Biochemist: The target is a VOC family protein from an Acidimicrobiia bacterium: MAVDHTGVMFTSEDTVEILSCMEDLAVRGDGRGWLNLLPWVEDEDRPPTSPLGRMFSARGPEIPQATWVPQHRRGRSTVRATIGISHPTGRFAVRRLAENGVHVPQAWTVRQDHVRRGLVFELPDGVGAAEVLRFLMAATEVLSGVATDGRWVADIAVQRGSRRG

The starting binder is a nanobody: QVQLQESGGGLVQAGDSLRLSCTTSGSISNILLNGWFRQAPGEEREFGASIFTSGNIAYADSVKGRFTISRDNAKNTVYLQMNSLKAEDTAVYYCAARVGSDSPGSAALTYWGQGTQVTVSS

The two are predicted to dock like this:
């Protein structure tokens, strides 16, 4: 299955383009789209990574990566949207978010808060793209191992694989 | 799997212009952005310029105004036009592509070309 990718750079002060992209992903409903989001980091600020260092790491990546898989249908069932964040800050990330003023909504289910694999949430029906994006940016800034400056890189991915039947 | 091949490097005088090319092949639909990086002897590799598939462009401060990145999608080629070259621009220039993964949450990978030498003499 081929996956088409669109790379988008945006800032915390100008989210119109990325929100439009997220809304387009959400209306697909076919389970073939997702967003990956990470802060833009200049190469001189990028932490070095070696195969050996990666093998011995007890934590997630210094530059965090957030993921959103929109709600979609699978046959007659609805699959709820999910959010994931890989990050270097270790266990108890939900508490760390709260201590920094980033509160996970009560209706969201925490599926994972792992020292290395990071955070996973399941979202209830009807959470819009703007709320998702606000949460992802705020949480990613709190959980970042590197300085951030409000610039973001997004990977808008859409899986293609079917020819017209 | 993306393969990158740089060309266009060489020896020039300060003040000259030079255009680097980077031809990509393989799974090119997966590319999120292309970039040019450079590495002087004894230095770490540094960012120069990037172009996103959306059309967004970013430059390092050291090259802003002098270098221009562009893309020809028909030729699968990314260019770096370097004007007003200085001795400080001497480096091996690397083309890079950041490629999205085929599944949610997986890390993107960066592929690098072999590099092309640019030498600017005073």
């Amino acid at each position: 299955m081929a996956v088409d990718h669109t790379g988008v750079m945006f800032t915390s002060e100008d989210t119109v383009e990325i929100l439009s992209c997220m809304e387009d992903l959400a209306v697909r409903g076919d389970g073939r789209g997702w967003l990956n989001l990470l802060p833009w980091v200049e190469d001189e600020d990028r932490p070095p990574t070696s195969p050996l260092g990666r093998m011995f790491s007890a934590r997630g990546p210094e530059i965090p990566q957030a993921t959103w898989v929109p709600q979609h249908r699978r046959g007659r069932s609805t699959v709820r949207a999910t959010i994931g964040i890989s990050h270097p800050t270790g266990r108890f990330a939900v508490r760390r978010l709260a201590e920094n003023g980033v509160h996970v909504p009560q209706a969201w289910t925490v599926r994972q808060d792992h020292v290395r694999r990071g955070l996973v949430f399941e979202l209830p029906d009807g959470v819009g793209a703007a709320e998702v994006l606000r949460f992802l940016m705020a949480a990613t800034e709190v959980l970042s191992g590197v300085a951030t400056d409000g610039r973001w890189v997004a990977d808008i991915a859409v899986q293609r694989g079917s020819r017209r039947g | 799997q993306v393969q990158l091949q740089e060309s266009g490097g060489g020896l020039v005088q300060a003040g000259d212009s030079l255009r680097l090319s980077c031809t990509t092949s393989g799974s090119i639909s997966n590319i999120l952005l292309n970039g040019w990086f450079r590495q002087a002897p004894g230095e770490e590799r540094e960012f120069g310029a990037s172009i996103f598939t959306s059309g967004n462009i970013a430059y390092a401060d050291s090259v802003k105004g002098r270098f221009t990145i562009s893309r020809d999608n028909a030729k699968n080629t990314v260019y770096l036009q370097m004007n007003s070259l200085k001795a400080e621009d001497t480096a091996v220039y690397y083309c890079a592509a950041r490629v999205g993964s085929d599944s949610p949450g997986s890390a993107a990978l960066t592929y690098w070309g072999q590099g092309t030498q640019v030498t600017v003499s005073s």

Structural biologist: Every structure and every effect on binding here is a computational prediction, not a measurement.

Biochemist: What does L33→I do in the binder's CDR1?

Structural biologist: It is predicted to be damaging, so the starting design remains our baseline. Leucine only grazes target V153, and the mutant cannot be placed reliably on the target. Isoleucine's branch next to the backbone may fit poorly, but such a faint contact explains little.

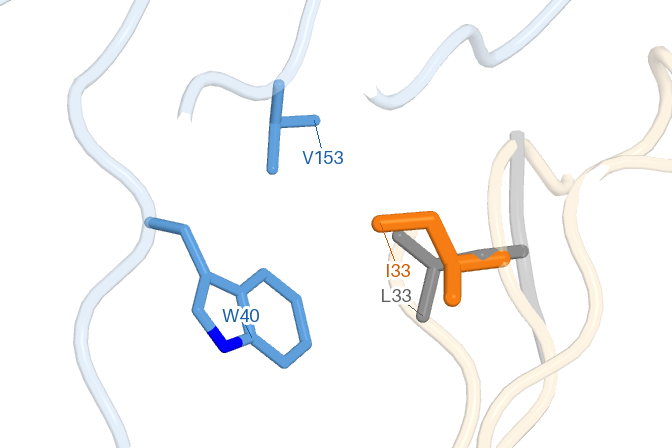
L33→I near target W40 and V153, with the old side chain gray, the new one orange and target residues blue. Each close-up shows one of several predicted models, with close polar atoms joined by dashes; the text goes by what most predictions agree on, which may be fewer bonds.

Biochemist: And F52→M, in CDR2?

Structural biologist: That mutant is predicted to bind worse. The phenylalanine rests against target G7, V8, M9, W40 and V153, a largely nonpolar patch. Methionine gives no dependable bound structure. It is hydrophobic too, so I infer that the ring's breadth and rigidity matter.

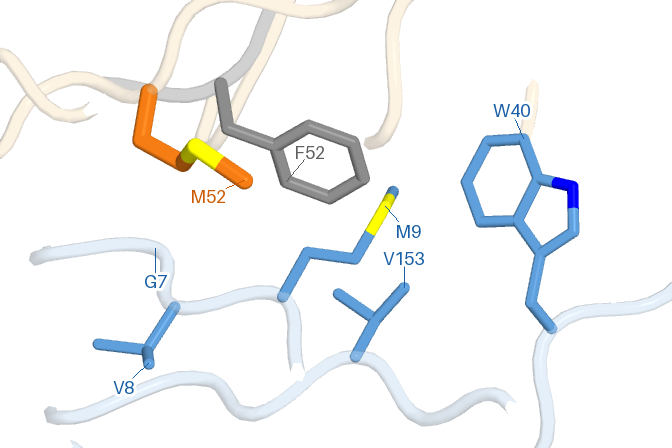
F52→M with target G7, V8, M9, W40 and V153.

Biochemist: How does L32→T fare in CDR1?

Structural biologist: It underperforms in silico. Leucine lies across target strand residues H5, G7 and D155. The mutant's contacts are uncertain, but threonine, being shorter and more polar, probably covers that surface less well.

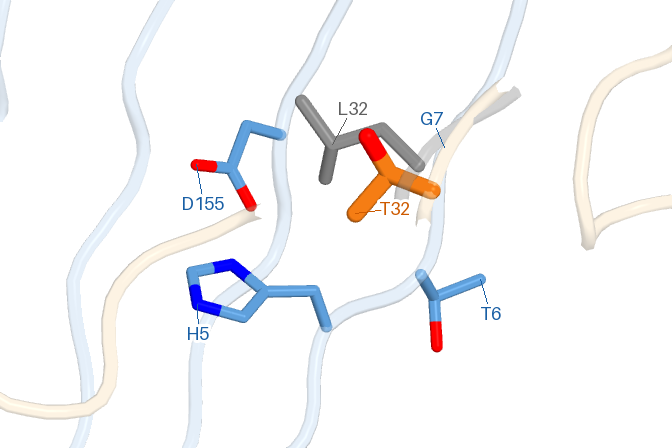
L32→T overlaid on the earlier design's pose, with target H5, T6, G7 and D155.

Biochemist: What about G105→H, in CDR3?

Structural biologist: This is predicted to diminish binding. The glycine backbone hydrogen-bonds to target Q65, whereas the histidine mutant has no trustworthy placement. A side chain may crowd this close approach or disfavor a loop shape that glycine allows.

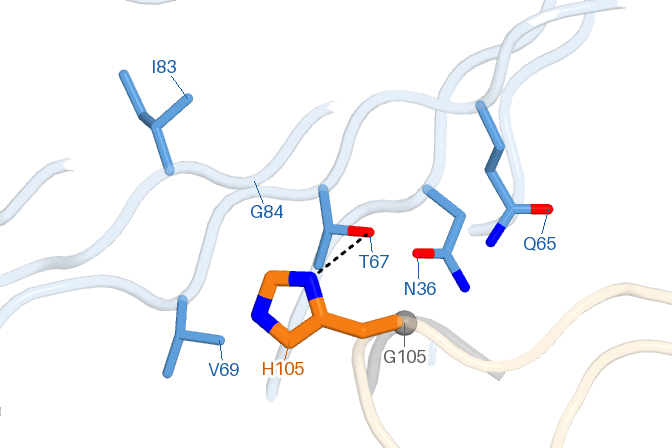
G105→H with target residues including N36, Q65, T67 and V69.

Biochemist: Back in CDR1, what happens with L32→G?

Structural biologist: Predicted binding is worse. Glycine removes the side chain that covers target H5, G7 and D155, and it may loosen the loop as well. How this mutant would sit on the target is unresolved.

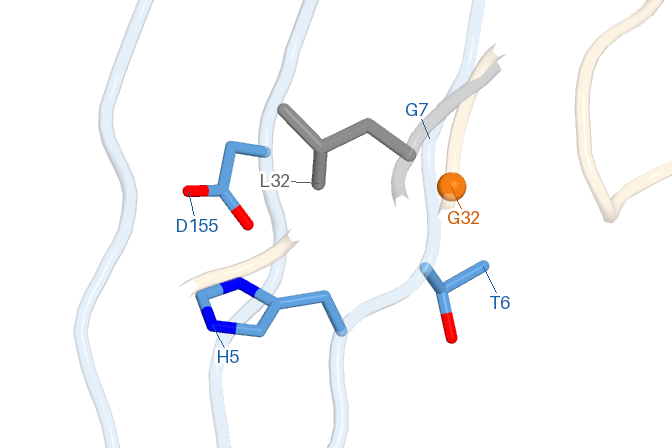
L32→G superimposed on the earlier design's pose, with target H5, T6, G7 and D155.

Biochemist: And P104→S, in CDR3?

Structural biologist: The mutation is predicted to be damaging. Proline nestles against target W34 and V69, and with serine no clear binding arrangement emerges. Proline offers a nonpolar ring and a constrained backbone, and losing either could account for the result.

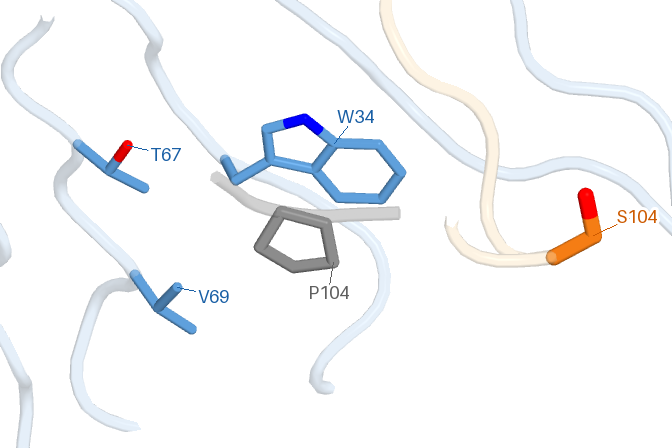
P104→S overlaid on the earlier design's pose, with target W34, T67 and V69.

Biochemist: What does G100→L do in the same loop?

Structural biologist: It underperforms the baseline in silico. Glycine only brushes target H5 and D155, and leucine's contacts cannot be assigned with confidence. Crowding or backbone strain is plausible, though the contacts don't establish a cause.

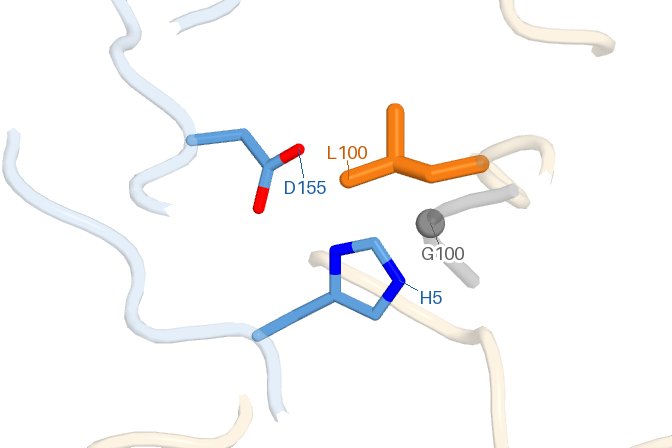
G100→L beside target H5 and D155.

Biochemist: How about L32→D?

Structural biologist: Aspartate is predicted to diminish binding, again without a reliable complex. It would put a negative charge where leucine meets target H5, G7 and the acidic D155. Repulsion may contribute, but since threonine and glycine also fare worse, lost nonpolar coverage is the simpler inference.

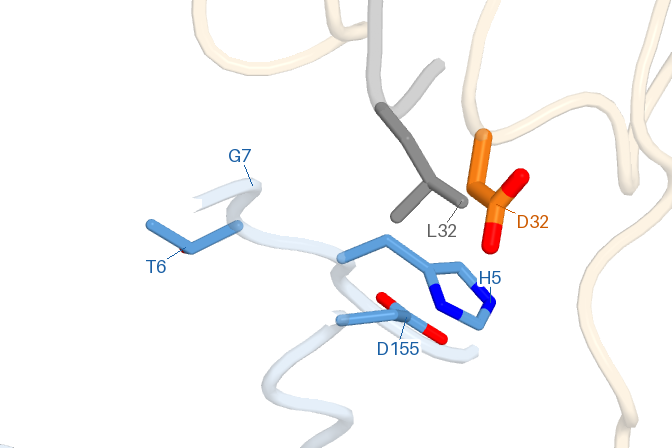
L32→D with target H5, T6, G7 and D155.

Biochemist: What comes of N56→W, in CDR2?

Structural biologist: It is predicted to be tolerated, with no real gain, so the baseline keeps asparagine. Asparagine leans on target M9 and hydrogen-bonds to its backbone. Tryptophan keeps the packing but loses the bond, and its larger nonpolar surface may make up the difference.

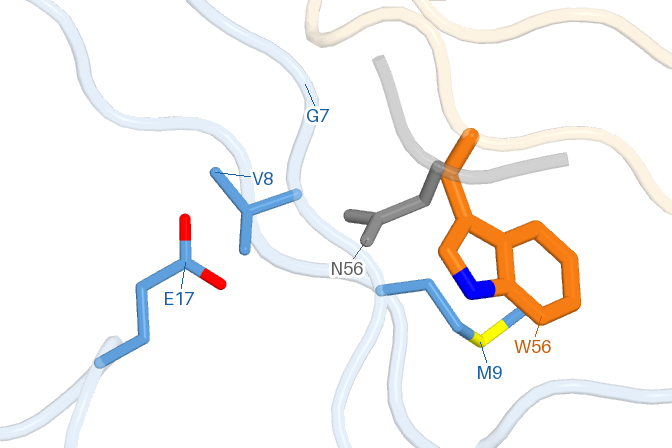
N56→W with target G7, V8, M9 and E17.

Biochemist: And G105→Q?

Structural biologist: This mutant is predicted to bind worse. Its placement is too uncertain to tell whether the backbone bond to target Q65 survives. Both flexible glutamine and ring-bearing histidine fall short, suggesting that this spot favors glycine's small size or backbone freedom.

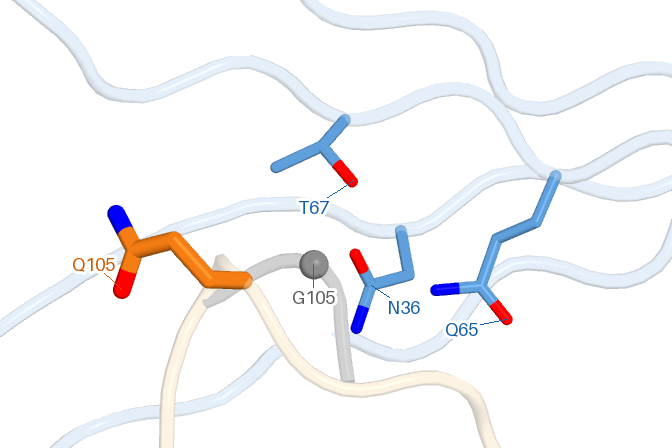
G105→Q near target N36, Q65 and T67.

Biochemist: What does A58→V do in CDR2?

Structural biologist: It is predicted to boost binding greatly, and the mutant becomes the baseline. Alanine reaches only target M9, while valine reaches both M9 and W40. Its extra methyl groups probably fill a nonpolar space between that strand methionine and loop tryptophan. Elsewhere, target D45 gains a salt bridge with binder R98 and a hydrogen bond with binder T110, so some of the benefit may come from better seating of the target's acidic loop.

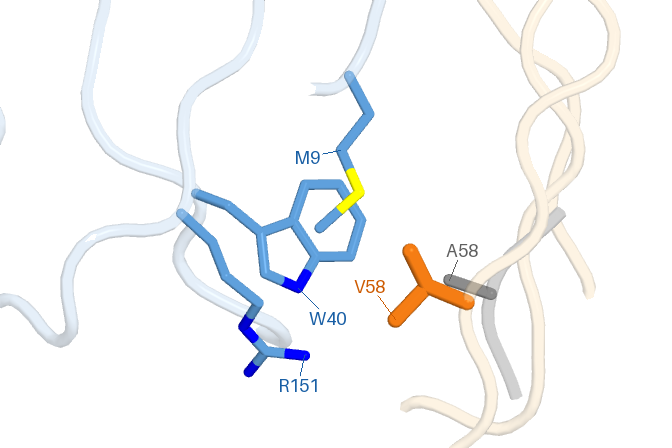
A58→V with target M9, W40 and R151.

Biochemist: On that baseline, what about N30→S, in CDR1?

Structural biologist: It is predicted to be advantageous and is carried forward alongside A58→V. Asparagine rests against target H5, whereas serine hydrogen-bonds to the backbone of target V3. Binder S29 also gains a hydrogen bond to target D4, although binder D102 loses its contact with target V3. The smaller polar side chain may let CDR1 align more neatly along this strand.

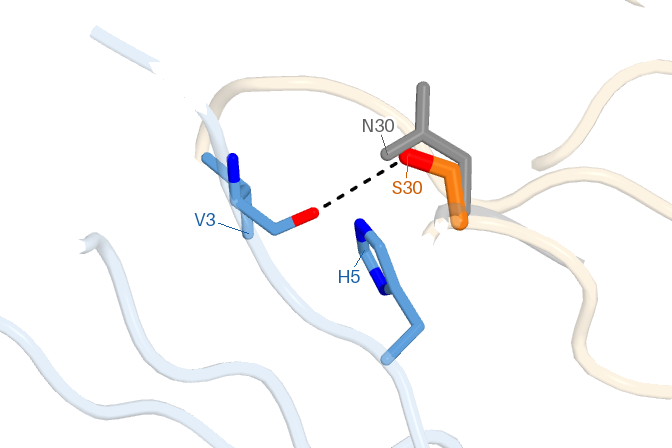
N30→S beside target V3 and H5.

Biochemist: How does N56→Q compare?

Structural biologist: It comes out about level in silico, leaving the baseline unchanged. Glutamine still lies against target M9, but the longer side chain hydrogen-bonds to target E17, in a helix, instead of the M9 backbone. That looks like an even trade.

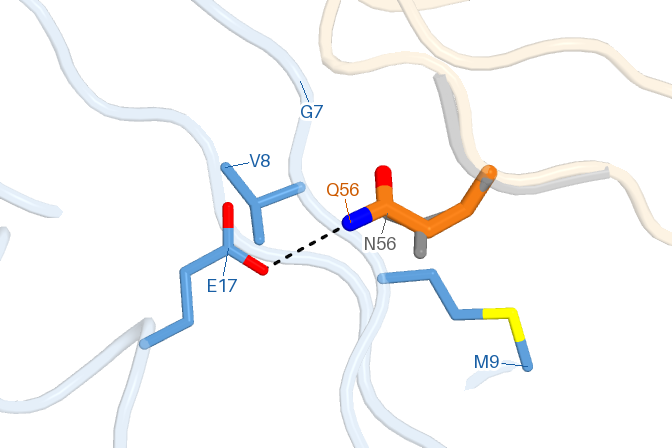
N56→Q with target G7, V8, M9 and E17.

Biochemist: And L33→Y?

Structural biologist: Tyrosine is predicted to be tolerated, but brings no advantage and is not kept. In this baseline, leucine just skims target W40 and D45, while tyrosine makes fuller contact with W40. Meanwhile, target D45 loses its salt bridge with binder R98 and its packing with binder T110, and binder framework R45 loses contact with target P47. The local gain and those losses may cancel.

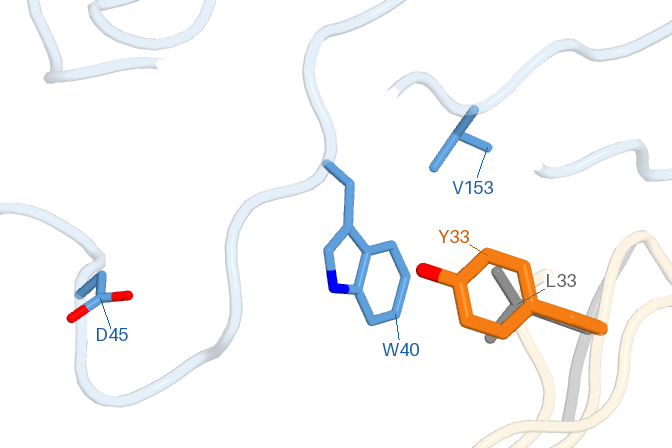
L33→Y with target W40, D45 and V153.

Biochemist: What happens with S103→R, in CDR3?

Structural biologist: It is predicted to be severely damaging. Serine lightly contacts target W34, while in the mutant the nanobody sits differently and arginine merely grazes target V69. A long, charged side chain may be incompatible with the original fit, but these slight contacts don't explain so large a drop.

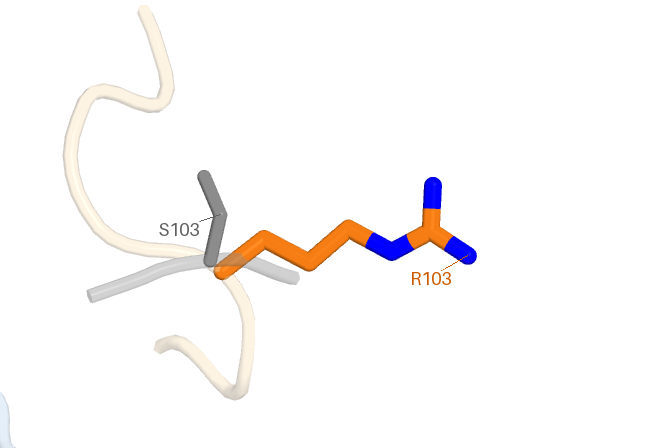
S103→R with the old binder overlaid on the new pose and no target residue near enough to be drawn.

Biochemist: What about F52→V?

Structural biologist: It underperforms in silico by a wide margin. Valine retains phenylalanine's contacts with target G7, V8 and M9 but no longer reaches W40 or V153. Binder L33 now meets target V153, yet hydrogen bonds disappear between binder S29, S30 and N56 and target D4, V3 and M9, respectively. Together with the methionine result, this suggests that the aromatic ring spans the patch and steadies the surrounding interface.

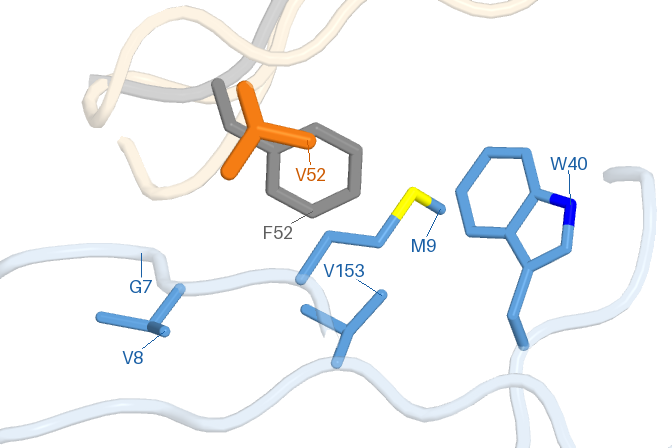
F52→V with target G7, V8, M9, W40 and V153.

Biochemist: Which design is best overall?

Structural biologist: The N30→S/A58→V mutant, which has a confidently modelled interface and is predicted to bind far better than the starting nanobody. Its sequence is: QVQLQESGGGLVQAGDSLRLSCTTSGSISSILLNGWFRQAPGEEREFGASIFTSGNIVYADSVKGRFTISRDNAKNTVYLQMNSLKAEDTAVYYCAARVGSDSPGSAALTYWGQGTQVTVSS

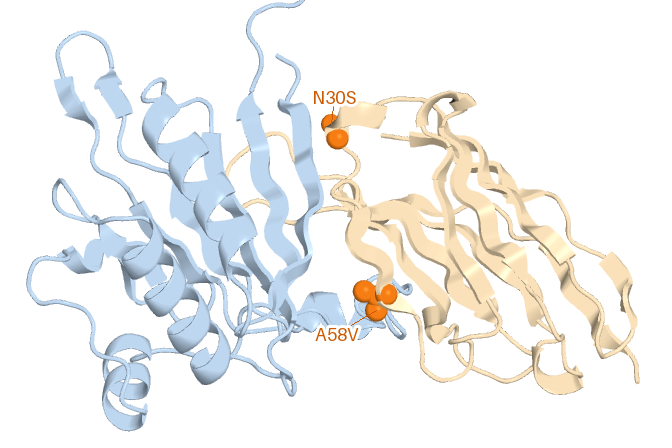
The whole final complex, with the target pale blue, the binder pale orange and the N30→S/A58→V side chains as orange spheres.

Biochemist: So what does this target want from a binder?

Structural biologist: The predictions favor a nonpolar center, with binder F52 spanning target G7 to M9, W40 and V153, and a compact valine at binder 58 bridging target M9 and W40. Along the target strand from V3 to M9, they favor leucine at binder 32, a small serine at 30, and hydrogen bonds from binder S29, T53 and S54.

In CDR3, they favor proline at 104 against target W34 and V69, and glycine at 105 beside target Q65. Binder R98 and T110 engage the target's acidic loop with help from the framework, though no mutant tests those contacts directly.

Binder position 56 accepts tryptophan or glutamine without gain, and 33 accepts tyrosine, although isoleucine is disfavored in the starting design. In the binder, the predictions argue against smaller or polar residues at 32, losing the rings at 52 and 104, and adding bulk at 100, 103 or 105.